# Minibinder side chains against a Halomonas opioid growth factor receptor-related protein

The target is an opioid growth factor receptor-related protein from Halomonas, possibly just one domain of it.

Target sequence: AFANDESLRMNHRHSLDVMLAFFGLMREEHHVQALPTLNMREHIWLKRGGHNHLRISRIIRSLHLCHQPALATAFQQAVIEIGTQQGVVSEQSVGYWRAVRLTAWHEARQ

Starting binder: QEILSEKELEEFALEIARKMKEKGYPESIFFSIKKLKSLVELMKAAGFTKKDVEKASKDFFKRSKESDPKEVLDDFIIDIFLAMAQ

The predicted pose of the binder on its target:
Amino acid sequence: AFANDESLRMNHRHSLDVMLAFFGLMREEHHVQALPTLNMREHIWLKRGGHNHLRISRIIRSLHLCHQPALATAFQQAVIEIGTQQGVVSEQSVGYWRAVRLTAWHEARQ
Amino acid sequence: QEILSEKELEEFALEIARKMKEKGYPESIFFSIKKLKSLVELMKAAGFTKKDVEKASKDFFKRSKESDPKEVLDDFIIDIFLAMAQ
């Protein structure tokens, strides 16, 4: 059960895909998009501000820390775009989500 | 700690669905066989033990009395994902 274990990485991607479905989203390779059934009544992350908006930041960070930066970027972009276009997420929440990549990846890239 | 059978996990997921129905959420949103199976698969992948399910059930029931159960469910799903990512 190490960072190199492909079955752990597949399990992690599977858990992401399950979670995305509960958000009304889906993943295709490194692209996250809305399902046709996305709606604010069921997918309440689309609402203005909420407890899970900080958790969304934690999801983005988790994907970076598990060496899946393309998925982290795809998820981050999707929640910002879909949350503002099909939802009413606040600018504060968007700010939190947009900021996640800054510290760890700057150091790792140098 | 003993890992629960798939049937025991399905029973927990059905309790969640029943609570959602009591709070007025449309059955089509929360009783989807696909979503119920996905929740069960997530709990199995996370290695939920009987103790884990008992704790989750108590927490869900308690919090759902004071908060929107859909919000509690979303937090639960995210927390499982985060726990699996370590």
């Amino acid at each position: 059960a190490f960072a190199n274990d492909e079955s752990l990485r597949m399990n992690h991607r599977h858990s992401l895909d399950v979670m995305l479905a509960f958000f009304g989203l889906m993943r295709e390779e490194h692209h996250v998009q809305a399902l046709p059934t996305l709606n604010m009544r069921e997918h309440i992350w689309l609402k203005r501000g909420g407890h899970n908006h900080l958790r969304i930041s934690r999801i983005i960070r988790s994907l970076h820390l598990c060496h899946q930066p393309a998925l982290a970027t795809a998820f981050q972009q999707a929640v910002i775009e879909i949350g503002t276009q099909q939802g009413v997420v606040s600018e504060q929440s968007v700010g939190y989500w947009r900021a996640v990549r800054l510290t760890a990846w700057h150091e790792a890239r140098q | 700690q003993e890992i629960l059978s798939e049937k025991e996990l399905e029973e927990f997921a059905l309790e969640i669905a029943r609570k959602m129905k009591e709070k007025g959420y449309p059955e089509s949103i929360f009783f989807s066989i696909k979503k119920l199976k996905s929740l069960v698969e997530l709990m199995k992948a996370a290695g939920f033990t009987k103790k884990d399910v008992e704790k989750a059930s108590k927490d869900f029931f308690k919090r759902s009395k004071e908060s929107d159960p859909k919000e509690v469910l979303d937090d639960f799903i995210i927390d499982i994902f985060l726990a699996m990512a370590q």

All structures and binding effects here were computed rather than measured, so however plausible, they remain predictions.

## Helix 2 and neighboring helix 4 positions

Trial 1 made K35->R, E41->I and E71->F in the starting binder. K35 had touched target F22 and formed a salt bridge with target E42, while E41 grazed target H14 and E71 lay against target I44. The combination was predicted to be harmful. R35 kept the lysine's partners, I41 rested on target H14, and F71 added target H51, so the contacts did not explain the setback.

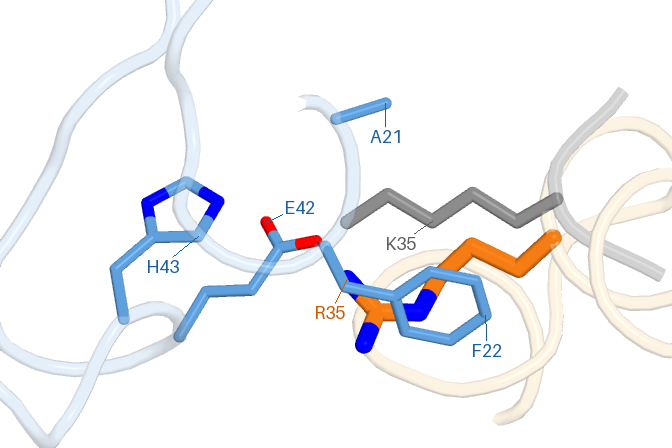
K35->R near target F22 and E42, with the old side chain gray, the new one orange and target residues blue. Here and below, any dashes link polar atoms that lie close in one sampled model; some don't hold up in repeat predictions, and the text doesn't count them.

Trial 2 tried K35->E, L39->I and L82->T. Besides the K35 contacts, this involved L39's light touch on target F22 and L82's packing against target R58 and I59. The predicted effect was harmful. T82 gained a hydrogen bond to target R58, but E35 lost the salt bridge, and an acid probably suited the neighborhood of target E42 poorly.

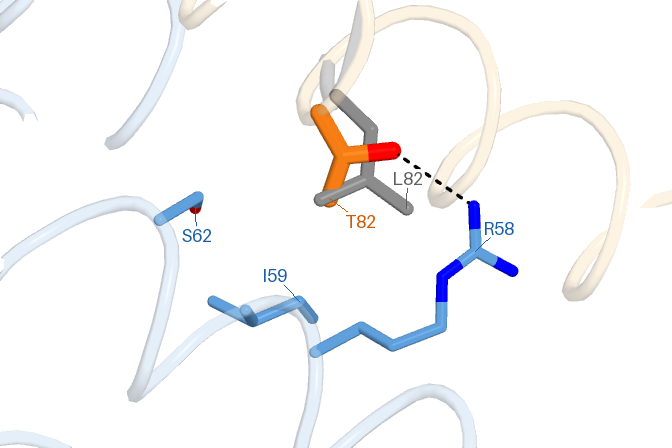
L82->T beside target R58, I59 and S62.

Trial 3 combined L39->I, D75->E and I77->E. D75 had paired with target R55, and I77 had covered target M19 and F22. These replacements were predicted to be harmful. I39 leaned more on target F22, but E75 lost its salt bridge, as did binder K35. E77 put a charge against hydrophobic side chains, where shedding water was likely costly.

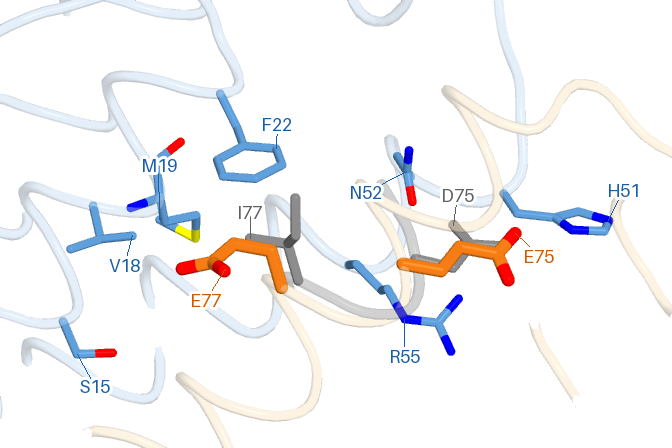
D75->E and I77->E with target M19, F22 and R55.

In trial 4, the replacements were L42->Q, A45->L and D79->A. L42 had rested on target S15 and V18, A45 had brushed target N11, and D79 had bridged to target R55. The set was predicted to be very harmful, and no reliable binding pose emerged. Giving up both hydrophobic packing and a charge pair may have been responsible.

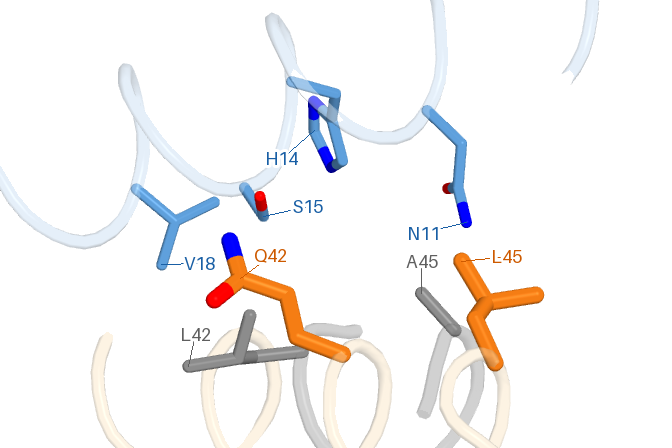
L42->Q and A45->L near target H14, S15 and V18, laid onto the earlier design's pose.

Trial 5 introduced I29->V, L42->E and K70->M. I29 and K70 had both touched target E42, with K70 also hydrogen bonding to its backbone and contacting target I44. The result was predicted to be harmful. V29 fell out of contact, M70 kept only target I44, and binder E42 lost target V18, suggesting a looser hold at both patches.

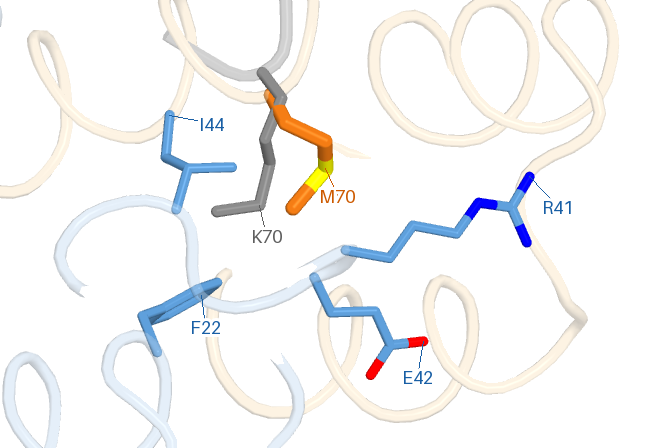
K70->M near target R41, E42 and I44.

## Helix 4 against target M19, R55 and I59

Trial 6 brought together L39->I, I78->D and L82->V. I78 had sat against target F23, R55 and I59, next to L82's contacts. This was predicted to be strongly harmful, leaving the binder without a dependable pose. Burying aspartate among hydrophobic residues was a likely cause, though it was not tested alone.

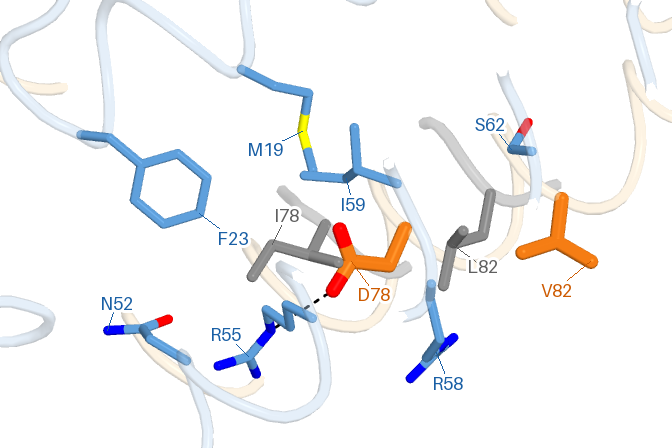
I78->D and L82->V near target F23, R55, R58 and I59.

Trial 7 changed only F81->K. The ring had nestled among target H12, S15, L16, M19, I59 and L63. On its own, this replacement was predicted to be very harmful, and the complex could not be modelled with confidence. The largely hydrophobic pocket probably could not accommodate a positive charge.

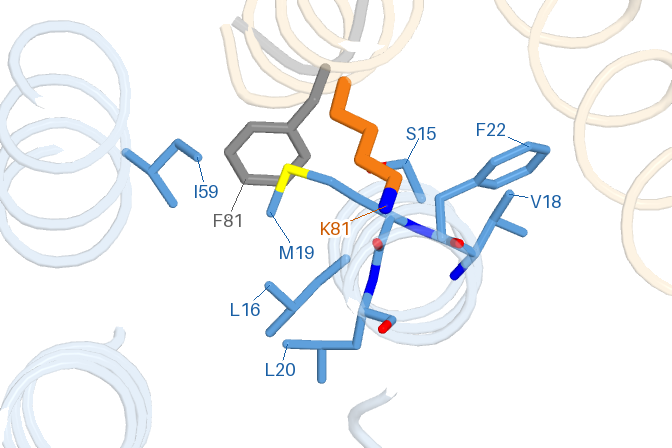
F81->K near target L16, M19 and I59, laid onto the earlier design's pose.

Trial 8 made D75->N, I78->V and F81->A, altering a salt bridge partner of target R55 and both residues around target M19 and I59. The prediction was harmless, with little overall change. A81 touched only target S15, but V78 reached target M19, N75 hydrogen bonded to target N52, and binder L73 and D74 met target F22 and F23. That repacking may have offset the missing ring.

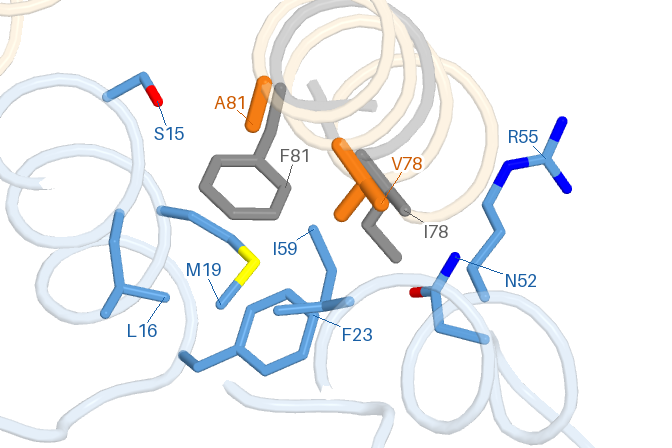
F81->A and I78->V with target S15, M19, F23 and I59.

Trial 9 used E41->S, E71->D and F81->L, at positions that had faced target H14, I44 and the hydrophobic pocket, respectively. A very harmful effect was predicted, with no trustworthy pose. Since alanine had been tolerated at 81, lost bulk alone was a poor explanation. Leucine's shape or the other replacements could have been at fault.

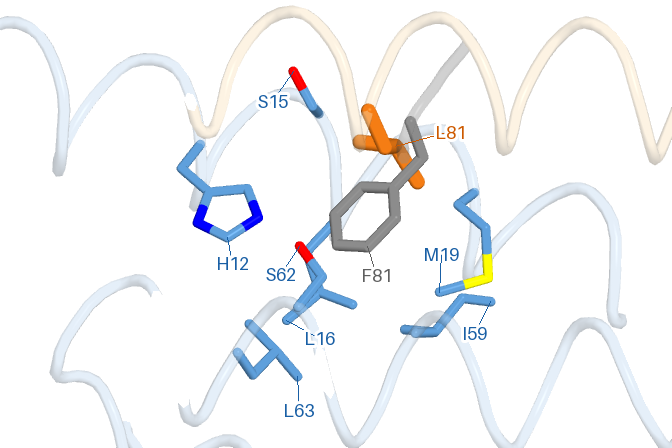
F81->L among target L16, M19, I59 and L63.

Trial 10 tested I78->M alone, where isoleucine had met target F23, R55 and I59. It was predicted to be harmless, performing about like the starting design, which remained the current lead. Methionine kept those partners and added target N52, suggesting some freedom in hydrophobic shape here.

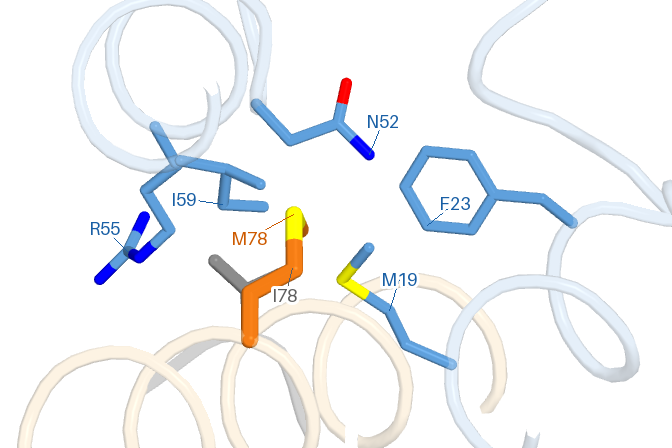
I78->M beside target F23, N52, R55 and I59.

Trial 11 combined R63->E, F81->Y and A85->L. R63 lay in a loop with no lasting target contact, F81 filled the pocket, and A85 touched target H12. Together they were predicted to be helpful, and all three entered the current lead. Y81 retained target S15, L16, M19 and I59, while L85 reached target S62, L63 and C66. E63 made no steady contact. Extending the hydrophobic face plausibly helped, but no replacement could be credited separately.

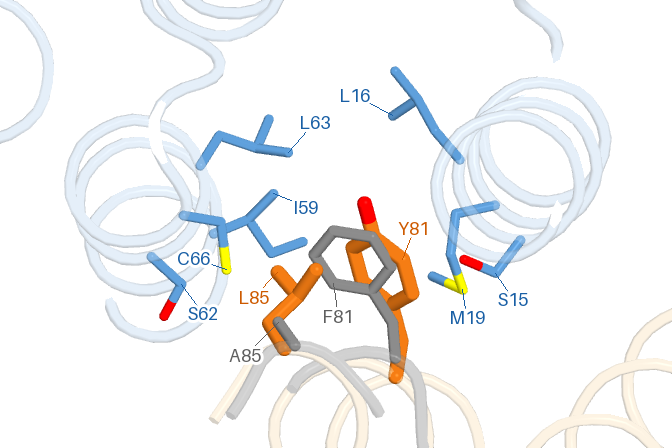
F81->Y and A85->L with target M19, I59, S62, L63 and C66.

## Around target F22, I44 and R58

Trial 12 applied E71->P, D74->E and L82->M to the new lead. There, E71 had paired with target K47, D74 had touched target F22 and I44, and L82 still lay on target R58 and I59. The trio was predicted to be severely harmful. M82 kept its partners and E74 found hydrogen bonds to target N52 and the I44 backbone, but the salt bridge and D74's contact with target F22 vanished. Proline may also have strained helix 4.

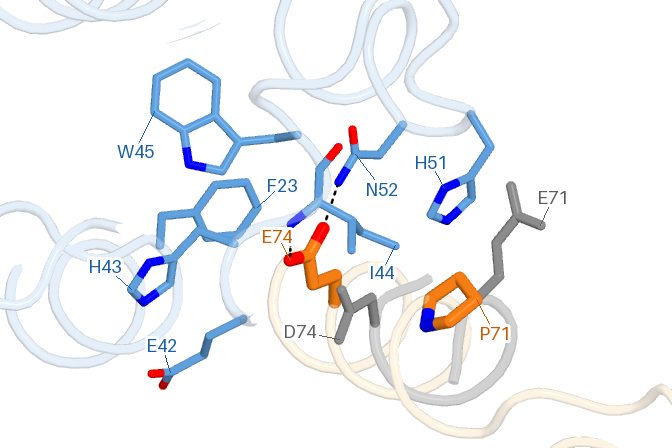
D74->E and E71->P near target I44, H51 and N52.

Trial 13 made K35->Q, I78->L and L82->Y. K35 had rested on target F22, I78 on target M19, F22, F23, R55 and I59, and L82 on target R58 and I59. This too was predicted to be very harmful. Q35 only skimmed target F22, and neither L78 nor Y82 reached target I59. Uncovering that hydrophobic residue probably mattered.

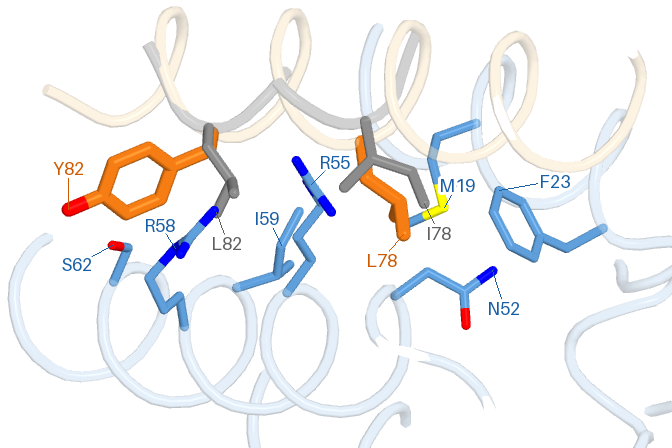
I78->L and L82->Y around target R55, R58, I59 and S62.

Trial 14 tried K35->H, L42->M and L82->A. Alongside the same K35 and L82 contacts, L42 had spanned target S15, V18 and M19. The predicted outcome was strongly harmful, and the binder shifted position. H35 lost contact, M42 lost target M19, and A82 hardly reached target I59, so both helices seemed to have lost support.

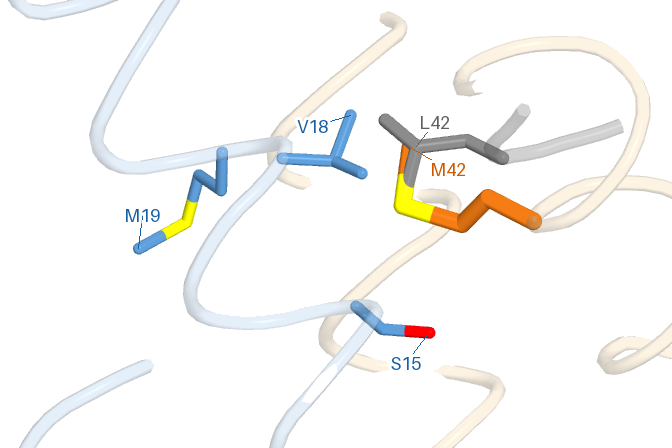
L42->M beside target S15, V18 and M19.

## The rim, from target H14 to R41 and C66

Trial 15 introduced I29->L, E41->F and A45->Q. I29 had touched target R41, E41 had hydrogen bonded to target H14 and contacted target V18, and A45 had no steady partner. The set was predicted to be harmless, about level with the current lead. L29 added target E42, F41 lay on target H14 and S15, and Q45 grazed target N11. New packing apparently balanced lost contacts, including the hydrogen bond.

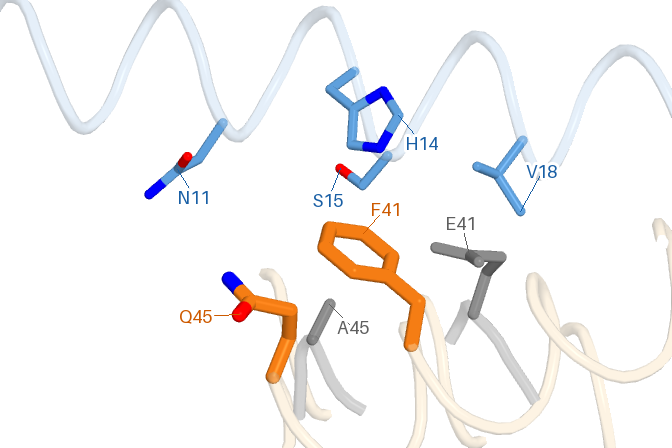
E41->F and A45->Q near target N11, H14, S15 and V18.

Trial 16 involved S38->A, E71->Y and L85->E. S38 had brushed target V18 and F22, E71 had bridged to target K47, and L85 had covered target S62, L63 and C66. These changes were predicted to be harmful. Y71 traded the salt bridge for packing on target I44 and H51, while E85 hydrogen bonded to target S62 but left L63. An acid was probably a poorer match for that patch.

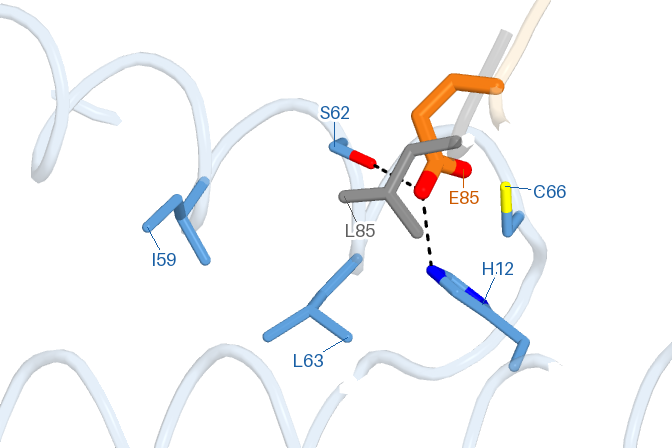
L85->E near target S62, L63 and C66.

Trial 17 made only A45->L, at an alanine with no persistent target contact. It was predicted to be helpful and joined the current lead. The longer side chain reached target H14 and S15, likely extending helix 2's packing. This suggested that trial 4 had suffered from its other replacements, although the background had since changed.

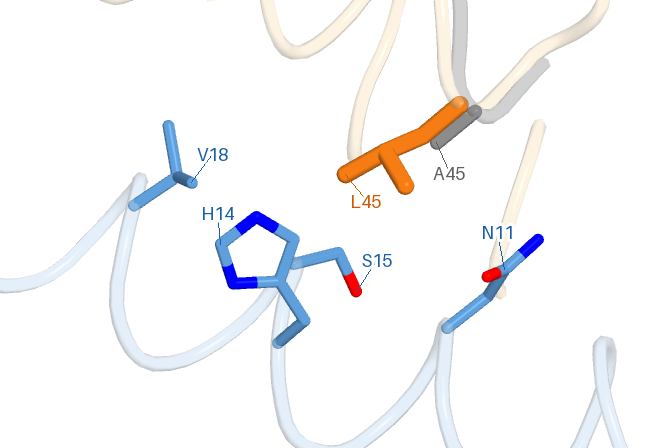
A45->L beside target H14 and S15.

Trial 18 combined L45->S, I77->F and Y81->L. L45 had lain on target H14 and S15, I77 on target M19 and F22, and Y81 on target S15, L16, M19 and I59. The changes were predicted to be very harmful. S45 lost contact, F77 lost target M19, and L81 lost target L16, pointing to thinner packing along both helices.

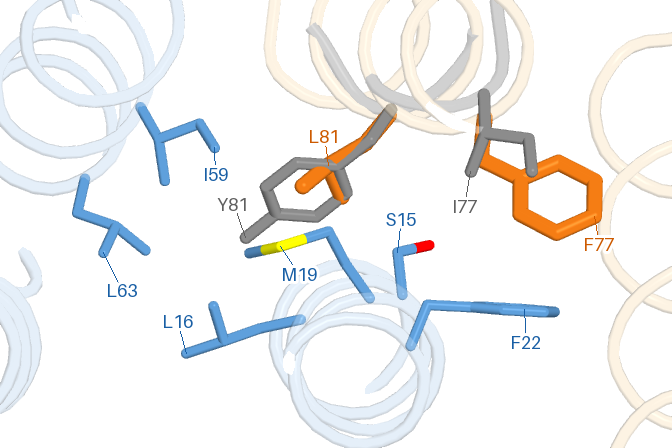
Y81->L and I77->F with target L16, M19, F22 and I59.

Trial 19 made S32->T, K44->V and K70->Q. S32 had just reached target E42, K44 had no steady partner, and K70 had touched target I44. The combination was predicted to be helpful and became the current lead. Neither T32 nor V44 held a contact, but Q70 kept target I44 and hydrogen bonded to the target R41 backbone. Binder F31 settled on target R41 and E42, and binder K34 on target E42. A closer fit to this loop may explain the gain.

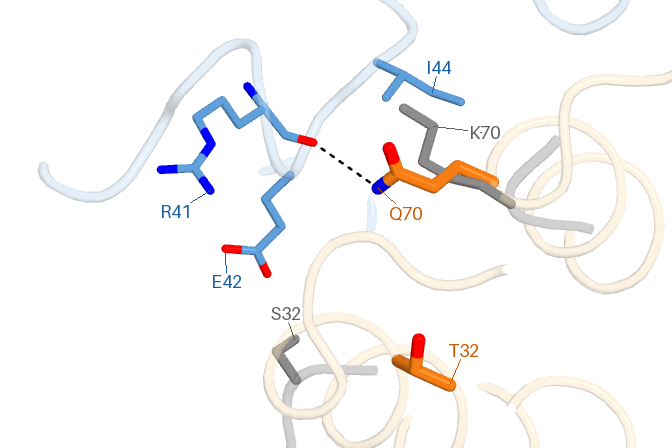
K70->Q and S32->T near target R41, E42 and I44.

## The whole interface

The trial 19 design was the best overall, carrying S32->T, K44->V, A45->L, R63->E, K70->Q, F81->Y and A85->L. It was predicted to be far better than the start, with a confidently modelled interface.

Final binder: QEILSEKELEEFALEIARKMKEKGYPESIFFTIKKLKSLVELMVLAGFTKKDVEKASKDFFKESKESDPQEVLDDFIIDIYLAMLQ

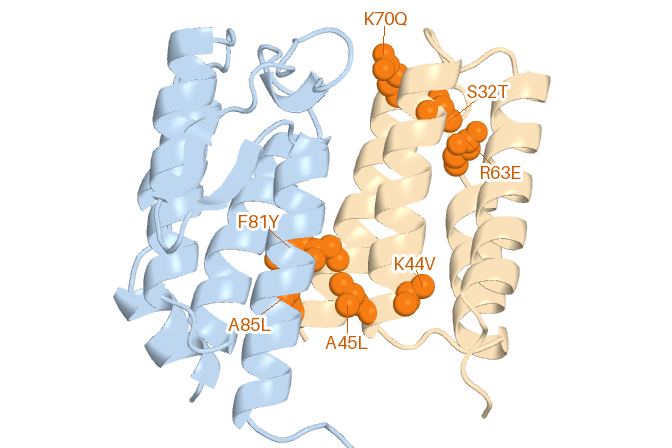
The final complex, with the target pale blue, the binder pale orange and side chains that differ from the start as orange spheres.

The predictions favored a hydrophobic face on helix 4: I77 over target M19 and F22, isoleucine or methionine at 78 over target F23 and I59, an aromatic at 81 against target L16 and M19, L82 on target R58 and I59, and L85 reaching target L63 and C66. On helix 2, they favored leucines at 42 and 45 along target H14, S15, V18 and M19. Polar residues framed this core, with binder D75 and D79 pairing with target R55, D79 also with target R58, binder K34 and K35 meeting target E42, and binder Q70 bonding to the target R41 backbone.

The predictions disfavored charges on the hydrophobic face, most clearly lysine at 81. Acids at 42, 77, 78 or 85, leucine at 81, and every replacement at 35, 71 or 82 also appeared only in trials predicted to be harmful, though always alongside other changes.